User: The target is a DUF6922 domain-containing protein from Bacillota, and the binder is a nanobody of 116 residues, numbered here straight along the chain. What does the binding site look like?
Target: MKKTIPERFKIYFWDVNIDEIDLEKHKRFVIERILNYGDHQALFWLKENYDETMIKEAVKKSRNLTRKTARFWQAYFNLSEEEMRCFTKF
Starting nanobody: EVQLVESGGGLVQAGGSLRLFCAASGFTIGDYDVAWLRQAPGKRREWVALIMIGGSTYYADSVKDRFTISRDNAKNTVSLQMNSLKPEDTAIYFCARQRGPGSALWGQGTQVTVSS

In silico complex, binder last:
């Protein structure tokens, strides 16, 4: 059975075809979008669908986080700038 | 004042190509995820392509492998290269960025008409 994004969070995916989003295939995109724009309830849902290791890897390897989001999760996971692609060139 | 302006639309024969441009003023386009959407007569606006802040791109299944979204930070623009155009690609094309949760900044759109 295909998991879907709950109706109440579809406002964060206004710019894509929500029916084409697969939570496994597009996990990085879903994590990035919720980290950038989601509220507390969206973050809770994210943690129920992706374990903390997956979320931490997205924080470290994504170049798609806003500056605000990147700084928040840097502090949350106690990461150095060198560990995060948002703050390094490679 | 912040603004997006689309250009590059026109009439083209099926199988042809067009390149659309989305110019930003009042903000740096590379600081936002930017999407192209389109609306055909009598239909709901549908998503076409997305370029994220870090350069990752995503496409609707209907345009995948035919359309390419890209960004030119020096010109403060996002573009959409449309190849192998079909009559069903006929629509007004809009670019948009996020303005807030559930809210977007839109351009006025540019008409693309693909004749058979």
């Amino acid at each position: 059975m295909k998991k879907t994004i709950p109706e109440r969070f579809k406002i964060y995916f206004w710019d894509v075809n929500i029916d084409e989003i697969d939570l496994e295939k597009h996990k990085r995109f879903v994590i990035e979008r919720i980290l950038n724009y989601g509220d507390h309830q969206a973050l809770f849902w994210l943690k129920e669908n992706y374990d903390e290791t997956m979320i931490k890897e997205a924080v470290k390897k994504s170049r798609n986080l806003t500056r605000k989001t990147a700084r928040f999760w840097q502090a949350y996971f106690n990461l150095s700038e060198e560990e995060m692609r948002c703050f390094t060139k490679f | 004042e912040v603004q997006l302006v689309e250009s590059g639309g026109g009439l083209v024969q099926a199988g042809g190509s067009l390149r659309l441009f989305c110019a930003a003023s009042g903000f740096t386009i590379g600081d936002y995820d930017v999407a192209w959407l389109r609306q055909a007569p009598g239909k709901r606006r549908e998503w076409v392509a997305l370029i994220m802040i870090g350069g990752s791109t995503y496409y609707a299944d209907s345009v995948k492998d035919r359309f390419t979204i890209s960004r030119d930070n020096a010109k403060n623009t996002v573009s959409l290269q449309m190849n192998s155009l079909k009559p069903e690609d006929t629509a007004i094309y809009f670019c948009a960025r996020q303005r807030g949760p559930g809210s977007a900044l839109w351009g006025q759109g540019t008409q693309v008409t693909v004749s058979s």

Reply: It is a mixed surface. Target helices supply Ile11, Phe29, Glu32, Arg33, Asn36, Tyr37 and Arg67, and target loops supply Trp14, Asp15, Val16 and the stretch from Arg63 to Thr66. Structures and outcomes alike are computed here; no binding has been measured.

In the starting model, the binder's Asp33 forms a salt bridge with target Arg33. Its Leu50, Met52 and Tyr58 lie against target Phe29, while Ala96, Gln98, Ala104 and Trp106 gather around target Trp14. Binder Ser56 hydrogen-bonds to target Asn64, and binder Trp47 covers the Asp15 loop. This design is the first reference.

User: Round 1 makes two edits: aspartate 33 to glutamate, in CDR1, and serine 56 to threonine, in CDR2. What is at stake?

Reply: Asp33 holds the salt bridge to target Arg33, and Ser56 holds the hydrogen bond to target Asn64. Both edits keep the chemistry and add a little size.

The pair scores below the reference, which stays as it was. Neither new side chain is placed reliably, so no new contacts can be read. Glutamate keeps the charge but is longer, which may not suit the space facing Arg33. The round can't say which edit is responsible.

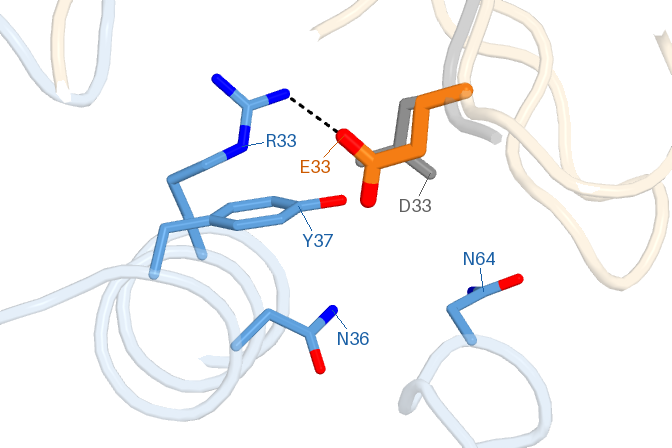
Close-up of aspartate 33 to glutamate, old side chain gray and new one orange, with target Arg33, Asn36, Tyr37 and Asn64 in blue. The close-ups each come from a single predicted structure, whose polar contacts are dashed; the description keeps to bonds found in a majority of the models.

User: Round 2 takes glycine 55 to glutamine and tyrosine 58 to tryptophan, both in CDR2. What do the old residues do?

Reply: Gly55 only grazes target Asn64. Tyr58 lies against target Phe29, one aromatic ring near another, and tryptophan would be a larger aromatic.

Together the edits are computed to be unfavorable, and the reference is kept. The model commits to no position for either residue. Extra bulk at one or both sites may be hard to fit, but the edits aren't separated.

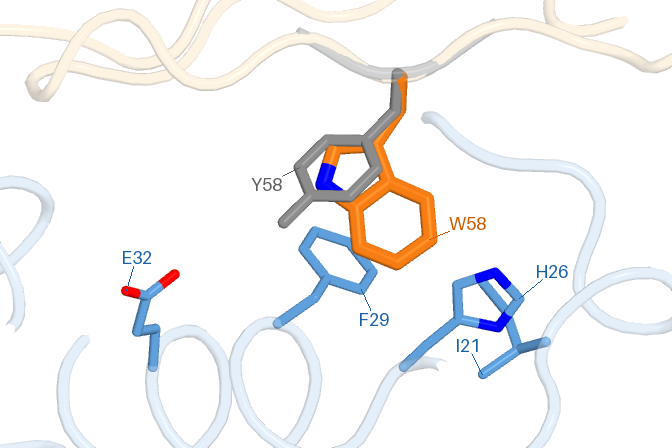
Close-up of tyrosine 58 to tryptophan, laid onto the earlier design's pose, with target Ile21, His26, Phe29 and Glu32.

User: Round 3 edits the same position alone: tyrosine 58 to leucine. Does the site need the ring, or just something greasy?

Reply: Tyr58 still rests on target Phe29 in the reference, so leucine tests a smaller side chain that is hydrophobic but not aromatic.

It underperforms in silico, and tyrosine stays. Leucine's placement is uncertain, so the contacts don't show what is lost. A likely reason is that leucine gives up the aromatic surface that tyrosine offers Phe29.

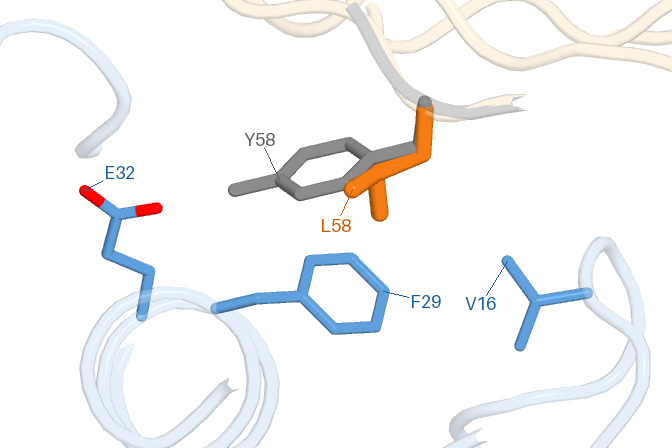
Close-up of tyrosine 58 to leucine, laid onto the earlier design's pose, with target Val16, Phe29 and Glu32.

User: Round 4 pairs isoleucine 53 to leucine, in CDR2, with glutamine 98 to glutamate, in CDR3. Where do those sit?

Reply: Ile53 touches target Thr66. Gln98 hydrogen-bonds to target Trp14 and also lies against Trp14 and Tyr37. The first edit only reshapes a hydrophobic side chain; the second brings in a negative charge.

The combination scores below the reference and is set aside. Neither residue has a dependable pose. The new charge beside two aromatic residues is one possible cause, though the leucine can't be cleared on this evidence.

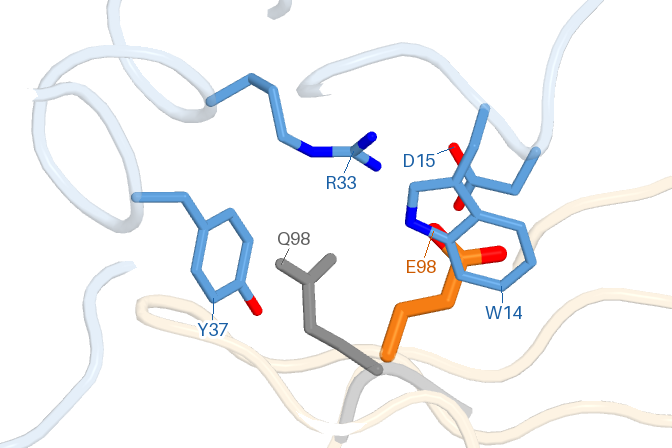
Close-up of glutamine 98 to glutamate, laid onto the earlier design's pose, with target Trp14, Asp15, Arg33 and Tyr37.

User: Round 5 changes alanine 35 to asparagine, in CDR1, and glycine 102 to glutamate, in CDR3. Are these contact positions?

Reply: Only marginally. Ala35 brushes target Asp15, and Gly102 brushes target Ile11. Asparagine offers polar groups near Asp15, while glutamate puts a charge near a hydrophobic residue.

The pair is predicted to be damaging, and the reference doesn't change. The modelled positions are too unsure to interpret. A charge facing Ile11 is a plausible problem, but asparagine may contribute too.

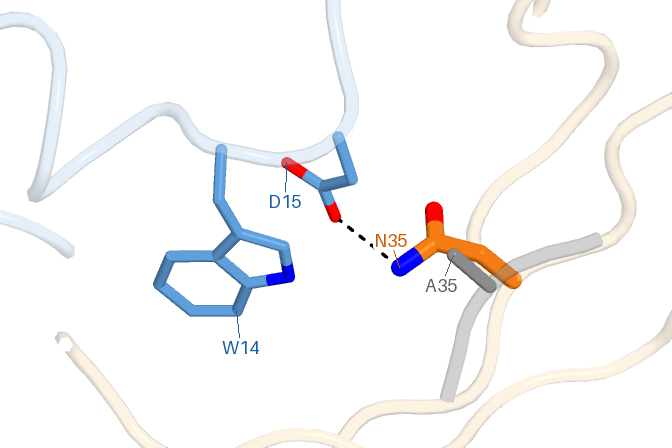
Close-up of alanine 35 to asparagine, with target Trp14 and Asp15.

User: Round 6 has leucine 50 to isoleucine, in CDR2, and glycine 102 to arginine. What changes in character?

Reply: Leu50 lies against target Phe29, and isoleucine is equally hydrophobic but differently shaped. At 102, which still only skims target Ile11, the charge is now positive.

Again the result falls below the reference, so both edits are dropped. There is no settled pose for either. Glycine 102 has now been replaced by each sign of charge in losing pairs, which hints that a large charged residue is unwelcome there, without proving it.

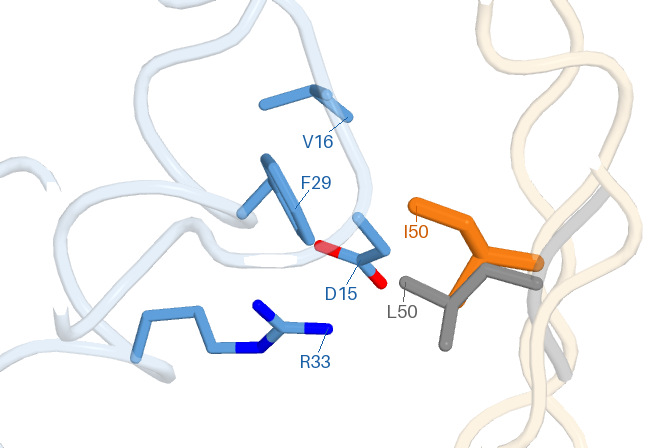
Close-up of leucine 50 to isoleucine, with target Asp15, Val16, Phe29 and Arg33.

User: Round 7 returns to CDR3: glutamine 98 to arginine, with alanine 104 to isoleucine. What do these two hold in the reference?

Reply: Gln98 has its hydrogen bond to target Trp14 and its contacts with Trp14 and Tyr37. Ala104 is a small contact on Trp14. The edits put a positive charge at 98 and a larger hydrophobic group at 104.

This pair outperforms the reference in silico and becomes the new one, so both edits are carried forward. Arg98 now lies against Tyr37 only, while Ile104 stays on Trp14. Elsewhere, binder Ala35 gains contact with Trp14 and Leu50 with Asp15; binder Asp61 loses its backbone hydrogen bond to target Glu20, and Trp106 leaves Trp14. The larger hydrophobic surface against Trp14 probably helps, but the gain belongs to the pair.

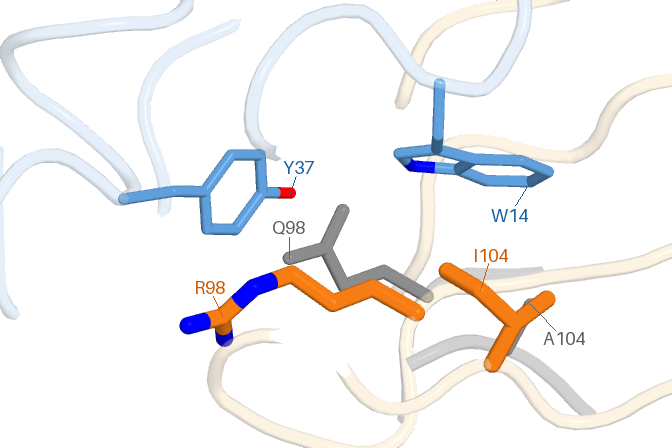
Close-up of glutamine 98 to arginine and alanine 104 to isoleucine, with target Trp14 and Tyr37.

User: Round 8 tries two larger aromatics: leucine 50 to tyrosine and alanine 96 to tryptophan. What is there now?

Reply: Leu50 touches target Asp15 and Phe29, and Ala96, in CDR3, rests on target Trp14. Both edits add aromatic surface and a good deal of volume.

They score far below the reference, which is retained. The model can't place either ring with confidence. Crowding is the simplest guess, since both old residues are smaller and already in contact, but the round doesn't divide the blame.

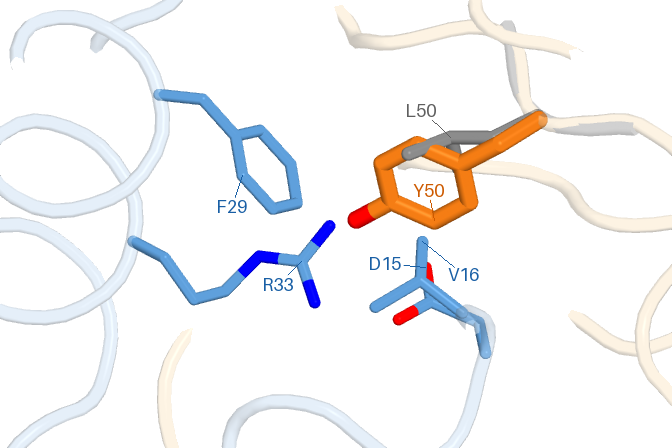
Close-up of leucine 50 to tyrosine, laid onto the earlier design's pose, with target Asp15, Val16, Phe29 and Arg33.

User: Round 9 trims one residue: isoleucine 104 to valine. Does that small loss of bulk matter?

Reply: Ile104 lies against target Trp14, and valine is slightly smaller but just as hydrophobic.

The edit is predicted to be tolerated, coming out about level with the reference. With no gain to bank, isoleucine stays. Val104 keeps the contact with Trp14, and binder Arg98 now touches Trp14 as well. Either branched hydrophobic residue seems to serve here.

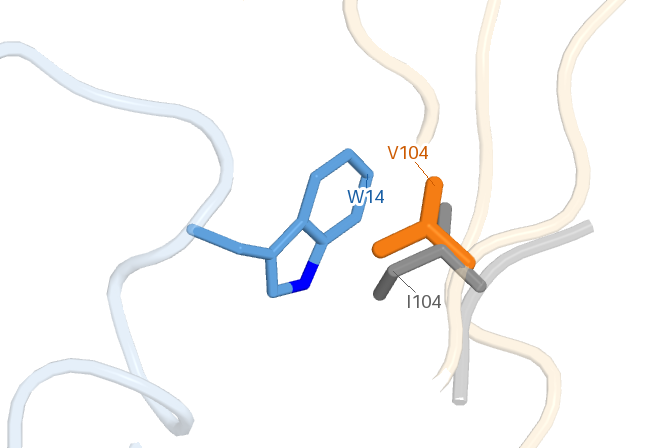
Close-up of isoleucine 104 to valine, with target Trp14.

User: Round 10 shrinks two CDR2 residues: isoleucine 53 to valine and serine 56 to glycine. What could be given up?

Reply: Ile53 touches target Thr66, and Ser56 makes the hydrogen bond to target Asn64. Valine remains hydrophobic, but glycine has no side chain with which to make that bond.

The pair is computed to be strongly unfavorable, and the reference stands. Neither position is modelled reliably. Losing the Ser56 hydrogen bond is a reasonable explanation, though the smaller residue at 53 could share in it.

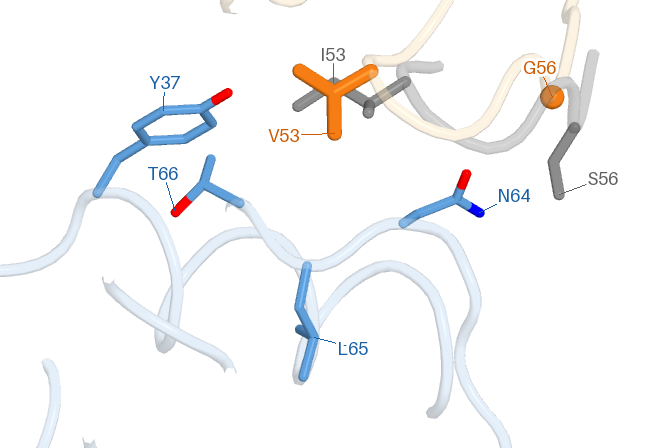
Close-up of isoleucine 53 to valine and serine 56 to glycine, with target Tyr37, Asn64, Leu65 and Thr66.

User: Round 11 is a single edit in CDR1: alanine 35 to serine. What would one hydroxyl meet?

Reply: In the reference, Ala35 rests on target Trp14, with target Asp15 close by. Serine is barely larger than alanine but can hydrogen-bond.

It scores far above the reference and replaces it. Ser35 hydrogen-bonds to Asp15 and touches both Asp15 and Trp14. Some contacts go: binder Trp47 loses its hydrogen bond to the backbone of Asp15 and its contact with target Asn17, and Leu50 no longer touches Asp15. A small polar group meeting an acidic residue is the likely benefit, and because the edit is alone, the gain is its own.

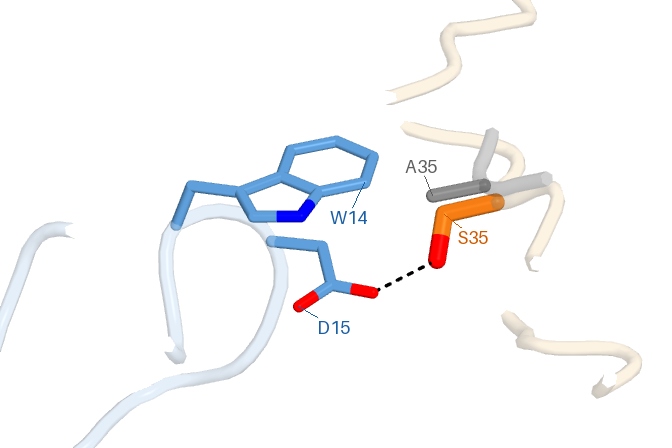
Close-up of alanine 35 to serine, with target Trp14 and Asp15.

User: Round 12 puts a charge in the hydrophobic patch: leucine 50 to lysine. What does leucine contact at this point?

Reply: Target Phe29. Lysine is longer and positively charged, though target Asp15 and Glu32 are both part of the wider site.

The edit is predicted to be severely damaging, so leucine remains. Lysine has no trustworthy pose, and so no replacement contact can be claimed. Setting a charge where a hydrophobic side chain met Phe29 is the likely cost.

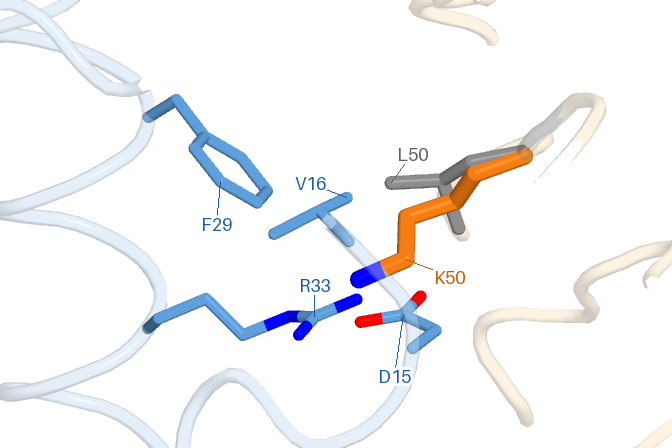
Close-up of leucine 50 to lysine, laid onto the earlier design's pose, with target Asp15, Val16, Phe29 and Arg33.

User: Round 13 combines methionine 52 to threonine with glycine 54 to arginine, both in CDR2. What do those positions contribute?

Reply: Met52 lies against target Phe29 and Asn64. Gly54 uses its own backbone to hydrogen-bond to Asn64. The edits shorten one side chain and add a long, charged one at the other.

In silico, the pair underperforms the reference by a wide margin and is rejected. The pose is too uncertain to show which contacts survive. Arginine's bulk may disturb the close approach of the backbone at 54, but the loss of methionine's hydrophobic surface could matter as well.

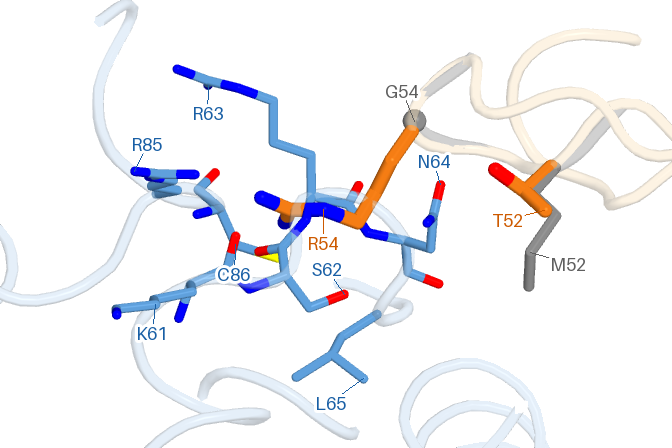
Close-up of methionine 52 to threonine and glycine 54 to arginine, laid onto the earlier design's pose, with target Lys61, Ser62, Arg63, Asn64, Leu65, Arg85 and Cys86.

User: Round 14 changes serine 56 to asparagine and arginine 97 to glutamine, in CDR3. Can asparagine take over serine's role?

Reply: Ser56 hydrogen-bonds to target Asn64, and asparagine is also able to hydrogen-bond. Arg97 merely grazes target Trp14, and glutamine removes its charge.

The pair scores below the reference and isn't kept. Asn56 does hold the hydrogen bond to Asn64, and Gln97 still only skims Trp14. Around them, binder Leu37 gains Trp14, Ile53 gains Asn64, and Gly54 gains a backbone-to-backbone hydrogen bond with Arg63, while Ser35 loses Trp14 and Tyr58 loses Phe29. Those two losses may outweigh the gains, but the contacts don't settle it.

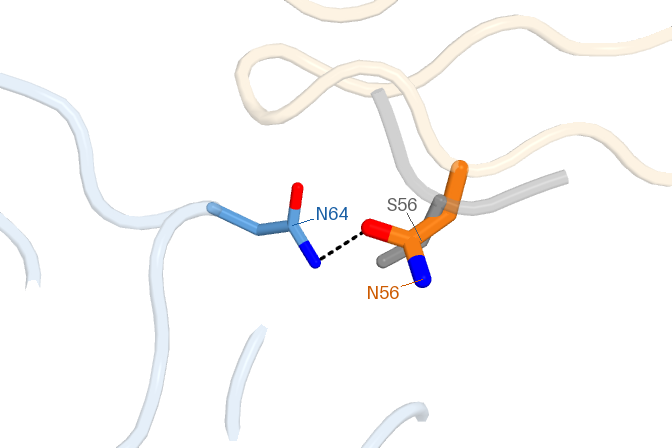
Close-up of serine 56 to asparagine, with target Asn64.

User: Round 15 joins isoleucine 53 to leucine with serine 56 to threonine. Each has appeared before with a different partner. What is the starting point now?

Reply: Ile53 has only light contact with target Tyr37, Arg63, Asn64 and Thr66. Ser56 keeps its hydrogen bond to Asn64.

This time the combination is computed to be favorable, and it becomes the reference with both edits carried forward. Leu53 settles against Asn64, Leu65 and Thr66, and Thr56 preserves the hydrogen bond. Better hydrophobic contact at 53 is a likely contributor, though the two edits aren't tested apart. The result also shows that neither is harmful in every setting, despite the earlier losing pairs.

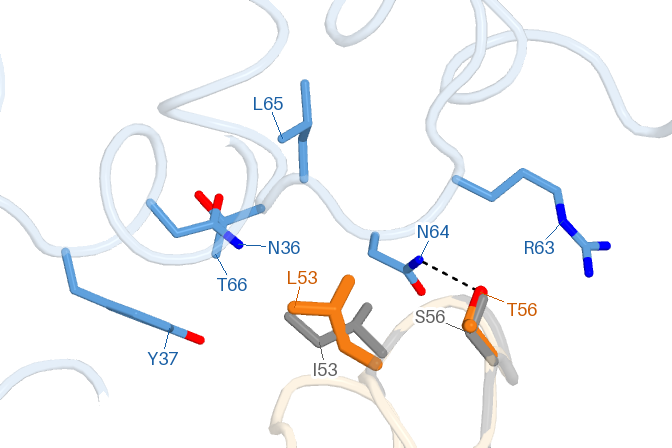
Close-up of isoleucine 53 to leucine and serine 56 to threonine, with target Asn36, Tyr37, Arg63, Asn64, Leu65 and Thr66.

User: Round 16 takes aspartate 33 to asparagine, nearly the same size but uncharged. How much rests on the charge?

Reply: Asp33 still forms the salt bridge with target Arg33. Asparagine could hydrogen-bond, but it can't supply the negative charge.

The edit scores far below the reference, and aspartate stays. Asparagine isn't confidently placed, yet the likely reason is plain: the salt bridge can't form without the charge.

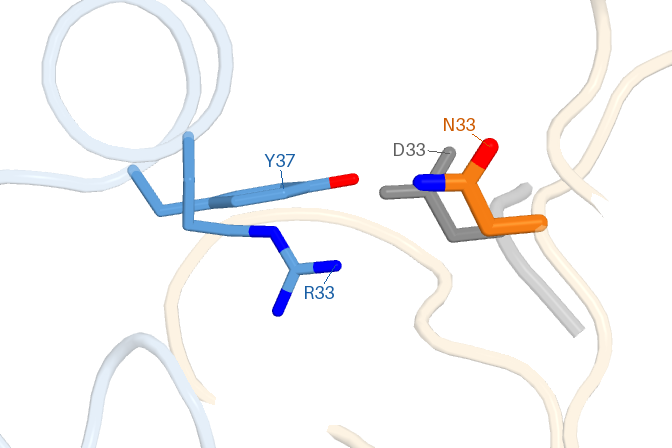
Close-up of aspartate 33 to asparagine, with target Arg33 and Tyr37.

User: Round 17 edits glycine 54 to phenylalanine and threonine 56 to aspartate. What do the current residues do?

Reply: Both serve target Asn64: Gly54 through a backbone hydrogen bond, Thr56 through a hydrogen bond of its own. The edits bring a large ring to one and a negative charge to the other.

Together they are predicted to be highly damaging, and the reference is unchanged. No reliable contacts emerge for either. Bulk at 54 is again a suspect, as it was with arginine, but aspartate at 56 may be just as much to blame.

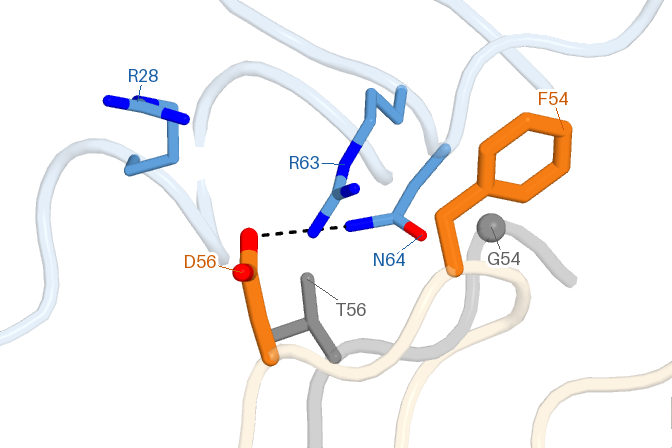
Close-up of glycine 54 to phenylalanine and threonine 56 to aspartate, with target Arg28, Arg63 and Asn64.

User: Round 18 tests leucine 50 to tyrosine again, now without a partner. What does leucine touch?

Reply: Target Phe29, as before. Tyrosine could in principle offer it an aromatic partner, at the price of more volume.

Alone, the edit still falls far short of the reference, and leucine is kept. The ring's position is unresolved. Tyrosine is probably too large for this spot, and its failure here shows that tryptophan at 96 isn't needed to explain a poor result.

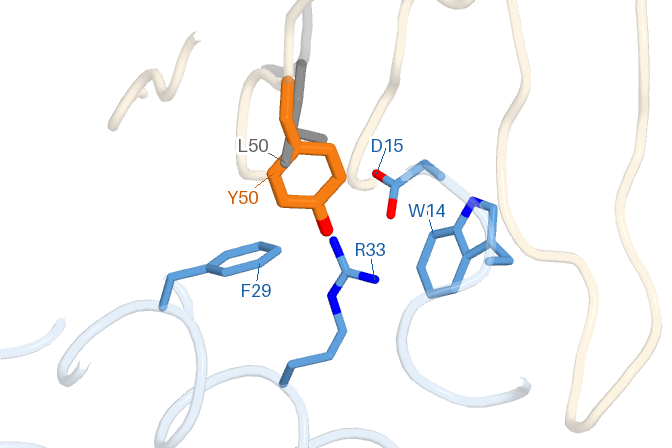
Close-up of leucine 50 to tyrosine, with target Trp14, Asp15, Phe29 and Arg33.

User: Which design comes out best overall, and how does it differ from the start?

Reply: The reference set in round 15. It carries serine 35, leucine 53, threonine 56, arginine 98 and isoleucine 104, and it scores far above the starting design, with a confidently predicted interface. Whether it truly binds is unknown.
Final design: EVQLVESGGGLVQAGGSLRLFCAASGFTIGDYDVSWLRQAPGKRREWVALIMLGGTTYYADSVKDRFTISRDNAKNTVSLQMNSLKPEDTAIYFCARRRGPGSILWGQGTQVTVSS

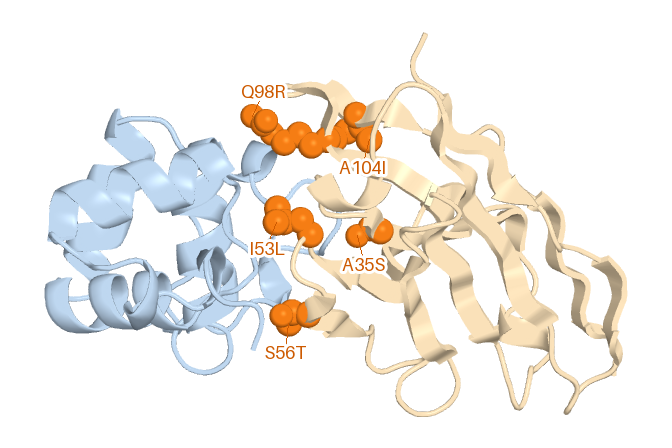
The whole final complex, target in pale blue and binder in pale orange, with side chains that differ from the start as orange spheres.

User: What, then, does this target want from a binder?

Reply: The predictions favor a negative charge of the right length facing target Arg33. Aspartate 33 does this; asparagine fails alone, and glutamate fails in a pair.

Against Phe29, they favor leucine at 50, where tyrosine and lysine each fail alone and isoleucine fails in a pair. They also favor tyrosine at 58, where leucine fails alone and tryptophan fails in a pair. Methionine 52 shares this patch, but its only replacement came with another edit.

Near Trp14 and Asp15, a small hydroxyl at 35 is the clearest single gain. A branched hydrophobic residue at 104 suits Trp14, with isoleucine and valine about equal. Arginine at 98 sits well against Tyr37, though its benefit was never separated from that of isoleucine 104.

Along the Asn64 loop, leucine at 53 and a hydrogen-bonding threonine at 56 work well together. Glycine 54 is best left alone, since both bulky replacements fell in losing pairs.

The things to avoid are a charge or extra bulk at 50, loss of the charge at 33 and, more tentatively, charged residues at 102.